# Side-chain replacements in a minibinder against a cyanovirin-N domain protein

The surface covered by the binder is built mostly from β-strands, with some adjoining loops, and mixes exposed aromatic and aliphatic side chains with acidic ones. It belongs to a cyanovirin-N domain-containing protein from Calocera cornea HHB12733, and the sequence used may be just one domain of that protein. All structures and changes in binding described here come from computation, not measurement.

Target sequence: MRFLSFAALFGLALAERTGPLRPRQSPQSCDFYKCPSNDARGSDLMAALTSVGTEHTVNCEYFDLTSCYYNYNTGAEDIAPQPCPPAAACVPHSQPITCTSYGCPTILGTTYLDSNFLDIDGLEVWACDYLYSGSQTDTVSCEYFTSMNGQVYSAYSTRPGGASQCPPRISCA

Starting binder, 74 residues: MELPNGIRMNVSAHVIEEKPDHVIVFAFVILTDKDGNVLAFNRSRFKVDKETGEITLIDSKGLEKVLEVLEELR

Predicted complex (target, then binder):
Amino acid sequence: MRFLSFAALFGLALAERTGPLRPRQSPQSCDFYKCPSNDARGSDLMAALTSVGTEHTVNCEYFDLTSCYYNYNTGAEDIAPQPCPPAAACVPHSQPITCTSYGCPTILGTTYLDSNFLDIDGLEVWACDYLYSGSQTDTVSCEYFTSMNGQVYSAYSTRPGGASQCPPRISCA
Amino acid sequence: MELPNGIRMNVSAHVIEEKPDHVIVFAFVILTDKDGNVLAFNRSRFKVDKETGEITLIDSKGLEKVLEVLEELR
């Protein structure tokens, strides 16, 4: 009986944390939107992508094969059927990031592999890659625009709970 | 896949975006030694057109080092 009560409370807390329109959010406007860590069924995020070009969407892929696409400017549903969360997660404004050089965040359970600059449609991206300890195939990738105050470009992992560890903004070395 | 000198090649690929007209795939090739240490890896991201099957490379990293390790096995 104690385990059932704990699981119910934990499940409610998770559902409460997936919504970008939390009742207690301050009046600060969102700087950008990112994929929620879980869909409405509780499945973990597998891949997040900020789509550049003429279609500006936040694209979220979950381990239960749910695909969710949100408007880049508002976080509102673009193509986000159930069990997609009703909106993308708000990332508030922060102090300007002025890195002399870029670094890679700590990702729990992994070993750093490499980092590199990429050119994605004329936008510079800083990419960090990781391998799960004890694995030869399970990875995490965290990628950031070097413009737009270091906003996350993409996050990916082969394991549940990996992609959501990518911070929403670029790290300084 | 096992190669000479106890080197292993591990390949994985996953769909990271699916749209009605295309998919985007993240693919990894990881080479490890007999003790499990990473010797090299290649990471590629490409788009596959669903109607034509056309593949467009978005980015690729680390192929040169992977090829160097593989050439040492020839």
């Amino acid at each position: 009986m104690r385990f059932l009560s704990f699981a119910a409370l934990f499940g409610l807390a998770l559902a409460e944390r997936t919504g970008p329109l939390r009742p207690r959010q301050s009046p600060q406007s969102c700087d950008f939107y990112k994929c929620p860590s879980n869909d409405a069924r509780g499945s973990d995020l597998m891949a997040a992508l900020t789509s550049v070009g003429t279609e500006h969407t936040v694209n979220c892929e979950y381990f239960d094969l749910t695909s969710c696409y949100y408007n880049y400017n508002t976080g509102a549903e673009d193509i986000a059927p159930q069990p997609c969360p009703p909106a993308a997660a708000c990332v508030p404004h922060s102090q300007p990031i002025t890195c002399t050089s870029y670094g890679c965040p700590t990702i729990l359970g992994t070993t750093y592999l490499d980092s590199n600059f990429l050119d994605i449609d004329g936008l510079e991206v800083w990419a960090c890659d990781y391998l799960y300890s004890g694995s030869q195939t399970d990875t995490v990738s965290c990628e950031y625009f070097t413009s737009m105050n270091g906003q996350v470009y993409s996050a990916y992992s082969t394991r549940p709970g990996g992609a959501s560890q990518c911070p929403p903004r670029i790290s300084c070395a | 896949m096992e190669l000479p000198n106890g080197i292993r090649m591990n390949v994985s690929a996953h769909v990271i975006e699916e749209k009605p007209d295309h998919v985007i795939v993240f693919a990894f090739v990881i080479l490890t030694d007999k003790d499990g240490n990473v010797l090299a890896f290649n990471r590629s991201r490409f788009k596959v057109d669903k109607e034509t099957g056309e593949i467009t490379l978005i980015d690729s990293k680390g192929l040169e080092k992977v090829l160097e390790v593989l050439e040492e096995l020839r």

Each trial is made on, and compared with, the parent, meaning the best design so far. Replacements are always in the binder.

## 1. F26P+R43Q+D59E

With F26P+R43Q+D59E, computed binding is about unchanged, and the parent stays. On binder strand 3, P26 keeps the phenylalanine's contact with target Y156 but loses S141. On strand 4, Q43 trades salt bridges to target D129 and E143 for hydrogen bonds to E143 and Y156. E59, on strand 5, rests against target L118 as the aspartate does. The binder also shifts on the surface, so the tie may conceal offsetting effects.

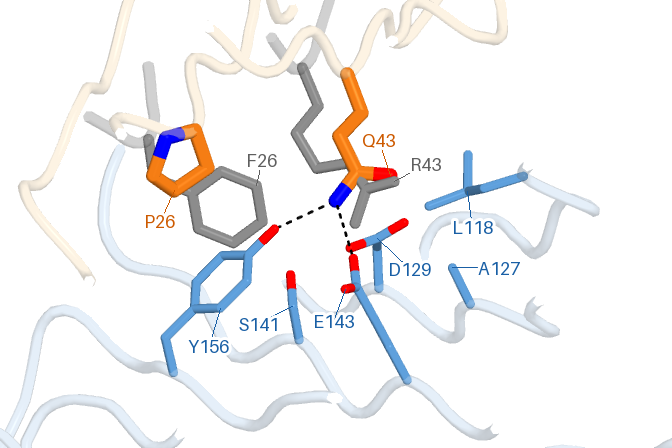
R43Q and F26P near target D129, S141, E143 and Y156, with old side chains in gray, new ones in orange and target residues in blue. Throughout, dashed lines are the polar contacts of just the one model drawn; the text goes by what most predictions agree on, which may be fewer bonds.

## 2. E17H+F28S+F41D

The combination E17H+F28S+F41D scores level with the parent and is not kept. Position 17, on binder strand 2, leaves target L49 and N59 for V52 and D121. S28 has no lasting contact where the phenylalanine meets target T139 and Y156, and D41 only grazes M46 and Y156 in place of L113 and D129. Because the binder sits differently, this says little about whether the two rings are dispensable in the original arrangement.

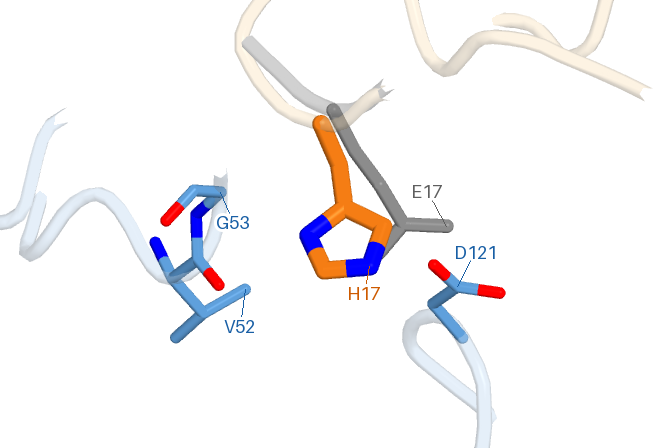
E17H near target V52, G53 and D121, with the old binder superimposed on the new pose.

## 3. R43K

R43K leaves predicted affinity essentially where it is, so arginine remains. Lysine preserves the salt bridges to target D129 and E143, although binder K61 loses its own to D129. Either long, positive side chain appears to suit this acidic pair.

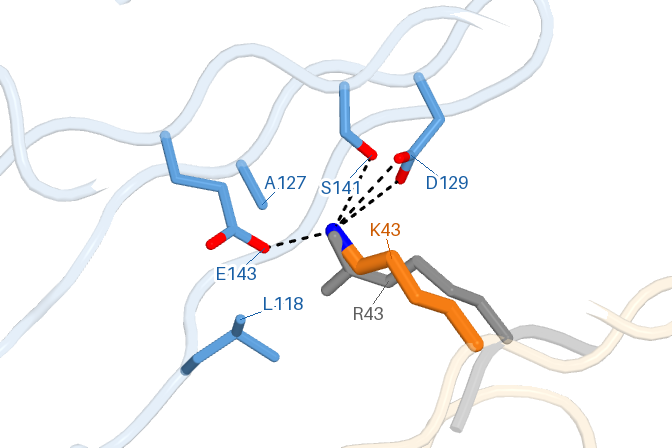
R43K beside target D129, S141 and E143.

## 4. I16R

I16R is predicted to impair binding and is dropped. The isoleucine, on strand 2, lies against target A47 and Y156. The arginine variant gives no reliable placement, so its contacts cannot be read. A long, charged group plausibly fits poorly where a compact hydrophobic one sits.

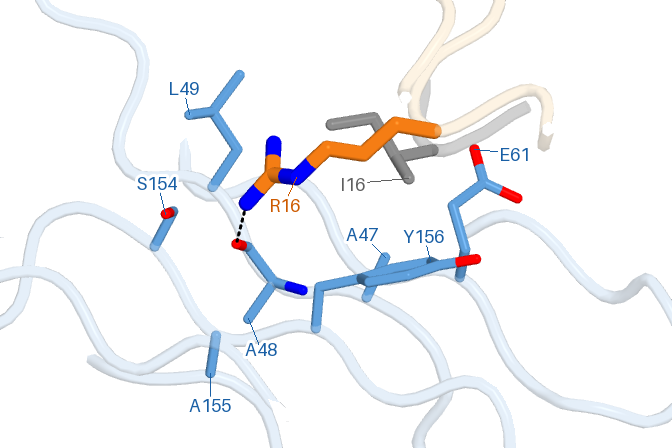
I16R among target A47, L49, E61 and Y156.

## 5. E18R

With E18R, the modelled interaction gets much stronger, and this design becomes the parent. Position 18, on strand 2, retains its backbone hydrogen bonds to target E61 and Y69, while the new side chain lies along E61 and forms a salt bridge with it. Elsewhere, binder H14 gains contact with target T158, and binder K61 loses its bridge to D129. Exchanging a like charge next to E61 for an opposite one is a likely contributor.

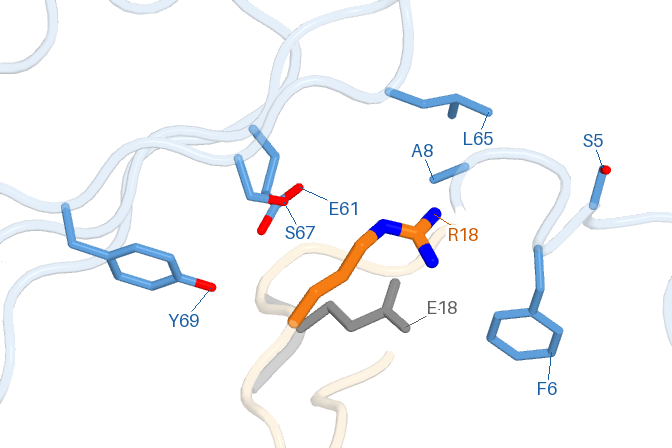
E18R near target E61, L65, S67 and Y69.

## 6. R18V

R18V scores far below the parent, which keeps its arginine. The backbone hydrogen bonds survive, but the side-chain contacts with target E61 disappear, as does the contact of binder H14 with T158. Valine is not acidic, so merely avoiding a negative charge seems insufficient. A purely nonpolar group may be a poor neighbour for this carboxylate.

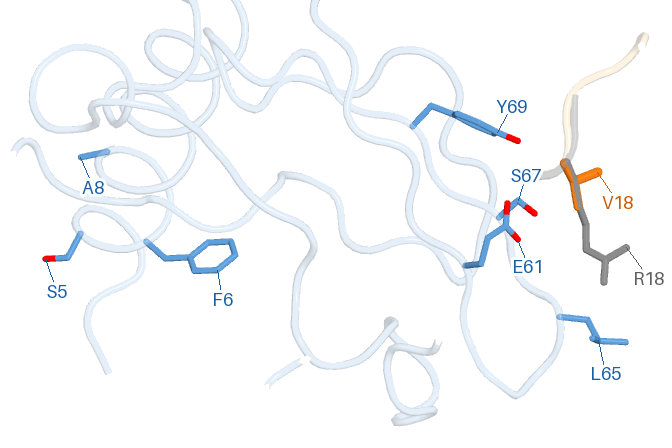
R18V near target E61, L65, S67 and Y69.

## 7. F41Y

Predicted affinity rises with F41Y, which is carried forward. In the parent, this strand 4 phenylalanine contacts target L113 and D114. Tyrosine keeps both and also reaches D129, forming a hydrogen bond, while binder K61 gains a hydrogen bond to the backbone of target F117. The added hydroxyl probably suits a spot where a leucine borders acidic residues, supplying a donor without giving up the ring.

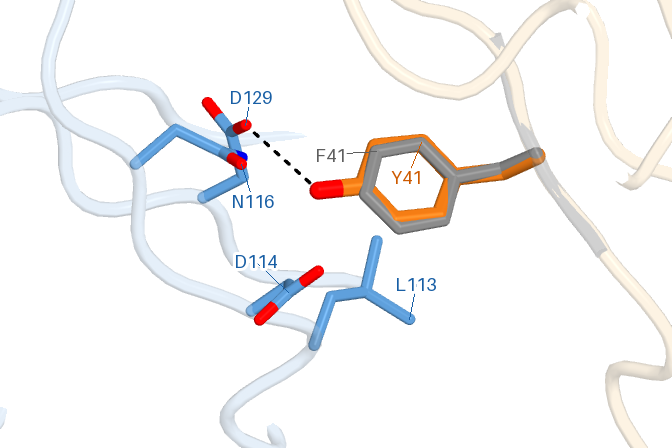
F41Y beside target L113, D114, N116 and D129.

## 8. R43N

Computed binding goes down sharply with R43N, and the replacement is discarded. Asparagine hydrogen-bonds to target D129 but forms no salt bridge and no longer reaches E143. Binder K61 also loses its bond to target F117. Lysine and glutamine both reach E143 in the earlier, tied designs, so length may matter along with charge, although the glutamine is never tested alone.

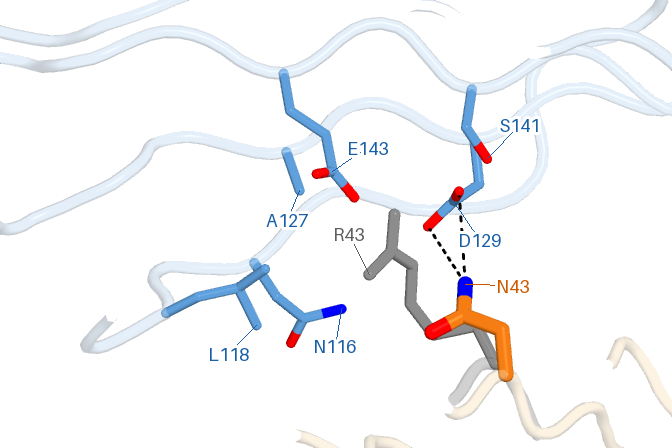
R43N near target D129, S141 and E143.

## 9. E17Y

E17Y makes no appreciable difference to the modelled interaction and is not adopted. Tyrosine lies against target L49 and N59 just as glutamate does. The larger ring finds no new partner, suggesting that this position needs neither acidity nor extra bulk.

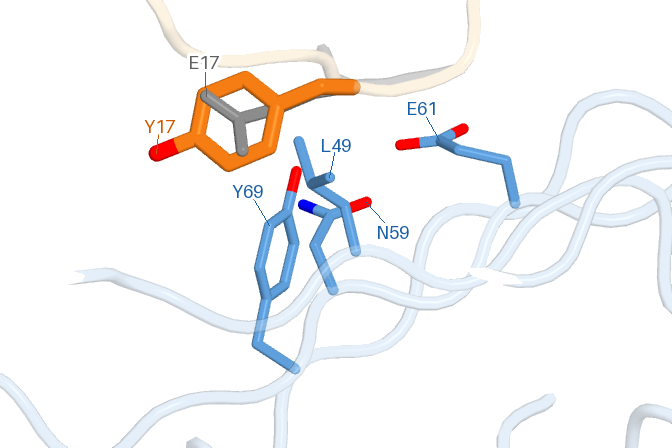
E17Y near target L49, N59, E61 and Y69.

## 10. F26L

Predicted affinity falls with F26L, so phenylalanine stays. Leucine still meets target Y156 but not S141, and the ring presumably covers this patch more fully. Proline also loses S141 in trial 1 without a net penalty, but there other replacements and a shifted binder accompany it.

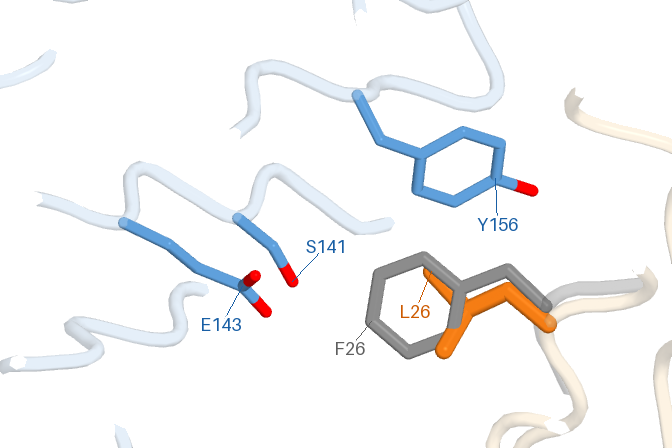
F26L near target S141, E143 and Y156.

## 11. S12V+E17P+I24T

S12V+E17P+I24T is predicted to impair binding severely, and none of it is kept. On strand 2, V12 firms up a marginal contact with target T137, whereas P17 leaves L49 and only brushes N59 and E61. T24, on strand 3, loses the isoleucine's faint contact with L49. Binder R18 also loses its backbone hydrogen bond to target E61. Proline lacks an amide hydrogen and may distort the neighbouring strand pairing, but its effect is not isolated.

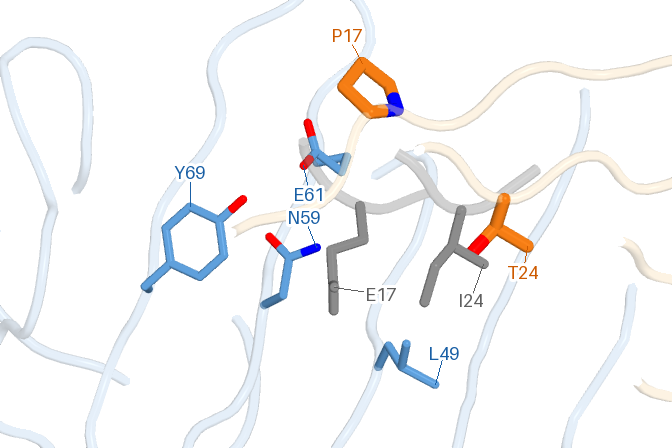
E17P and I24T near target L49, N59, E61 and Y69.

## 12. I16L+Y41L+D59S

The modelled interaction gets weaker with I16L+Y41L+D59S, leaving the parent in place. L16 keeps target Y156 and gains a backbone hydrogen bond to N59, but loses A47. L41 retains only L113, giving up D114 and D129, and S59 has only glancing contacts where aspartate rests on I120. Binder H14 also loses target M46 and Y156. Any of these losses could contribute.

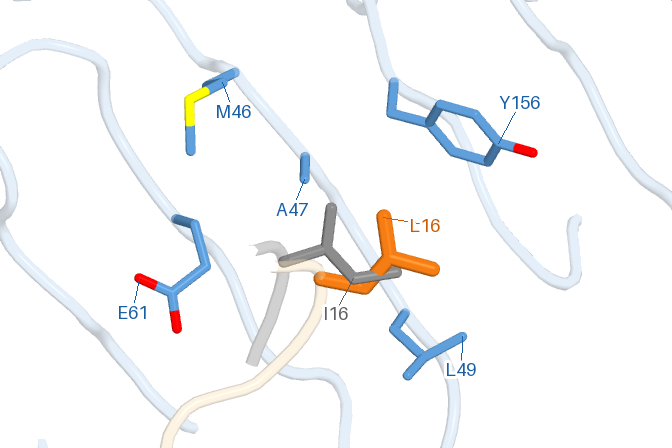
I16L among target M46, A47, L49 and Y156.

## 13. S12G+H14D+E17Q

S12G+H14D+E17Q is predicted to improve binding, and all three replacements enter the parent. G12 gives up the serine's marginal contacts. D14, also on strand 2, preserves the histidine's contact with target M46 and hydrogen bond to Y156, but loses T158. Q17 stays against target L49 and N59 and adds a hydrogen bond to N59. Binder F28 moves from target D129 and Y156 to T137 and T158. The new hydrogen bond or this repacking may help, but no single replacement can be credited.

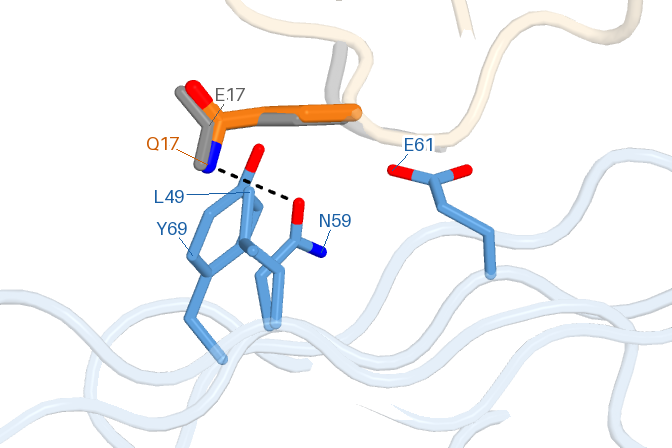
E17Q near target L49, N59, E61 and Y69.

## 14. R45Y

R45Y lowers computed binding greatly and is rejected. The strand 4 arginine forms a salt bridge with target E143, whereas tyrosine lies against E143 and hydrogen-bonds to it and to S154. Binder Q17 swaps its hydrogen bond from target N59 to S51, and binder F26 loses S141. Neutral hydrogen bonds apparently fail to make up for the charge pair, though the bulky ring may also disturb its surroundings.

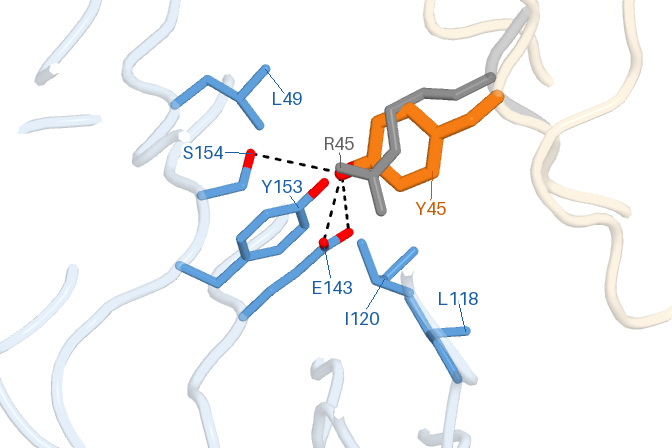
R45Y near target E143, Y153 and S154.

## 15. R18T

R18T scores about the same as the parent, so arginine is retained. Threonine keeps only the backbone hydrogen bonds to target E61 and Y69, showing that the salt bridge is not essential in this model. The similarly shaped valine loses the same side-chain contacts yet fares far worse in an earlier parent. Threonine's polarity or the intervening replacements may be responsible; the contacts do not explain the difference.

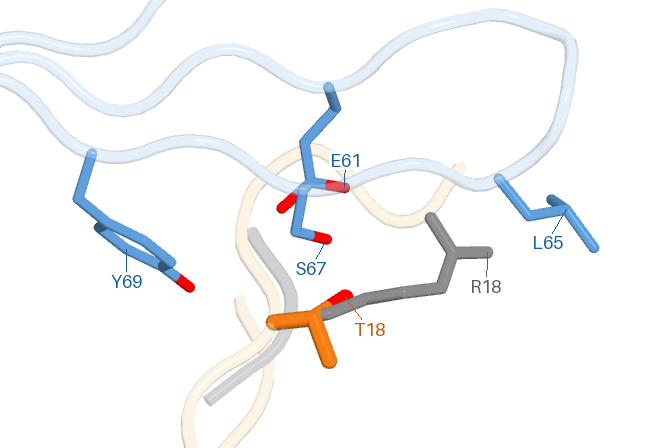
R18T near target E61, L65, S67 and Y69.

## What the target wants from a binder

The best design is that of trial 13, carrying S12G+H14D+E17Q+E18R+F41Y. It scores far above the starting binder, and its interface is modelled with confidence.

Final binder: MELPNGIRMNVGADVIQRKPDHVIVFAFVILTDKDGNVLAYNRSRFKVDKETGEITLIDSKGLEKVLEVLEELR

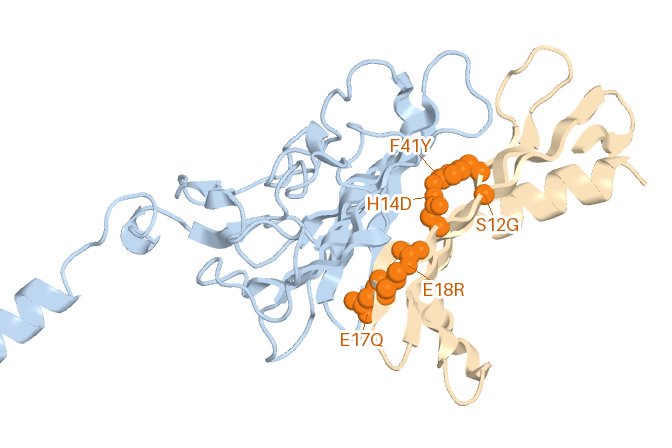
The final complex, with the target in pale blue, the binder in pale orange and side chains that differ from the start as orange spheres.

The predictions favor a binder strand whose backbone at position 18 pairs with target E61 and Y69, carrying arginine or, in the final design, threonine. They favor long, positive side chains at binder positions 43 and 45, facing target D129 and E143, and tyrosine at 41, spanning L113 and D129. Around target Y156, they favor isoleucine at binder position 16 and phenylalanine at 26, with a hydrogen-bonding residue at 14. Binder F28 covers the neighbouring threonines but is never varied alone. Position 17 accommodates glutamate, glutamine or tyrosine.

The predictions argue against glutamate or valine at binder position 18, arginine at 16, leucine at 26, a short asparagine at 43 and tyrosine at 45. Proline at 17 is also suspect, though tested only in combination.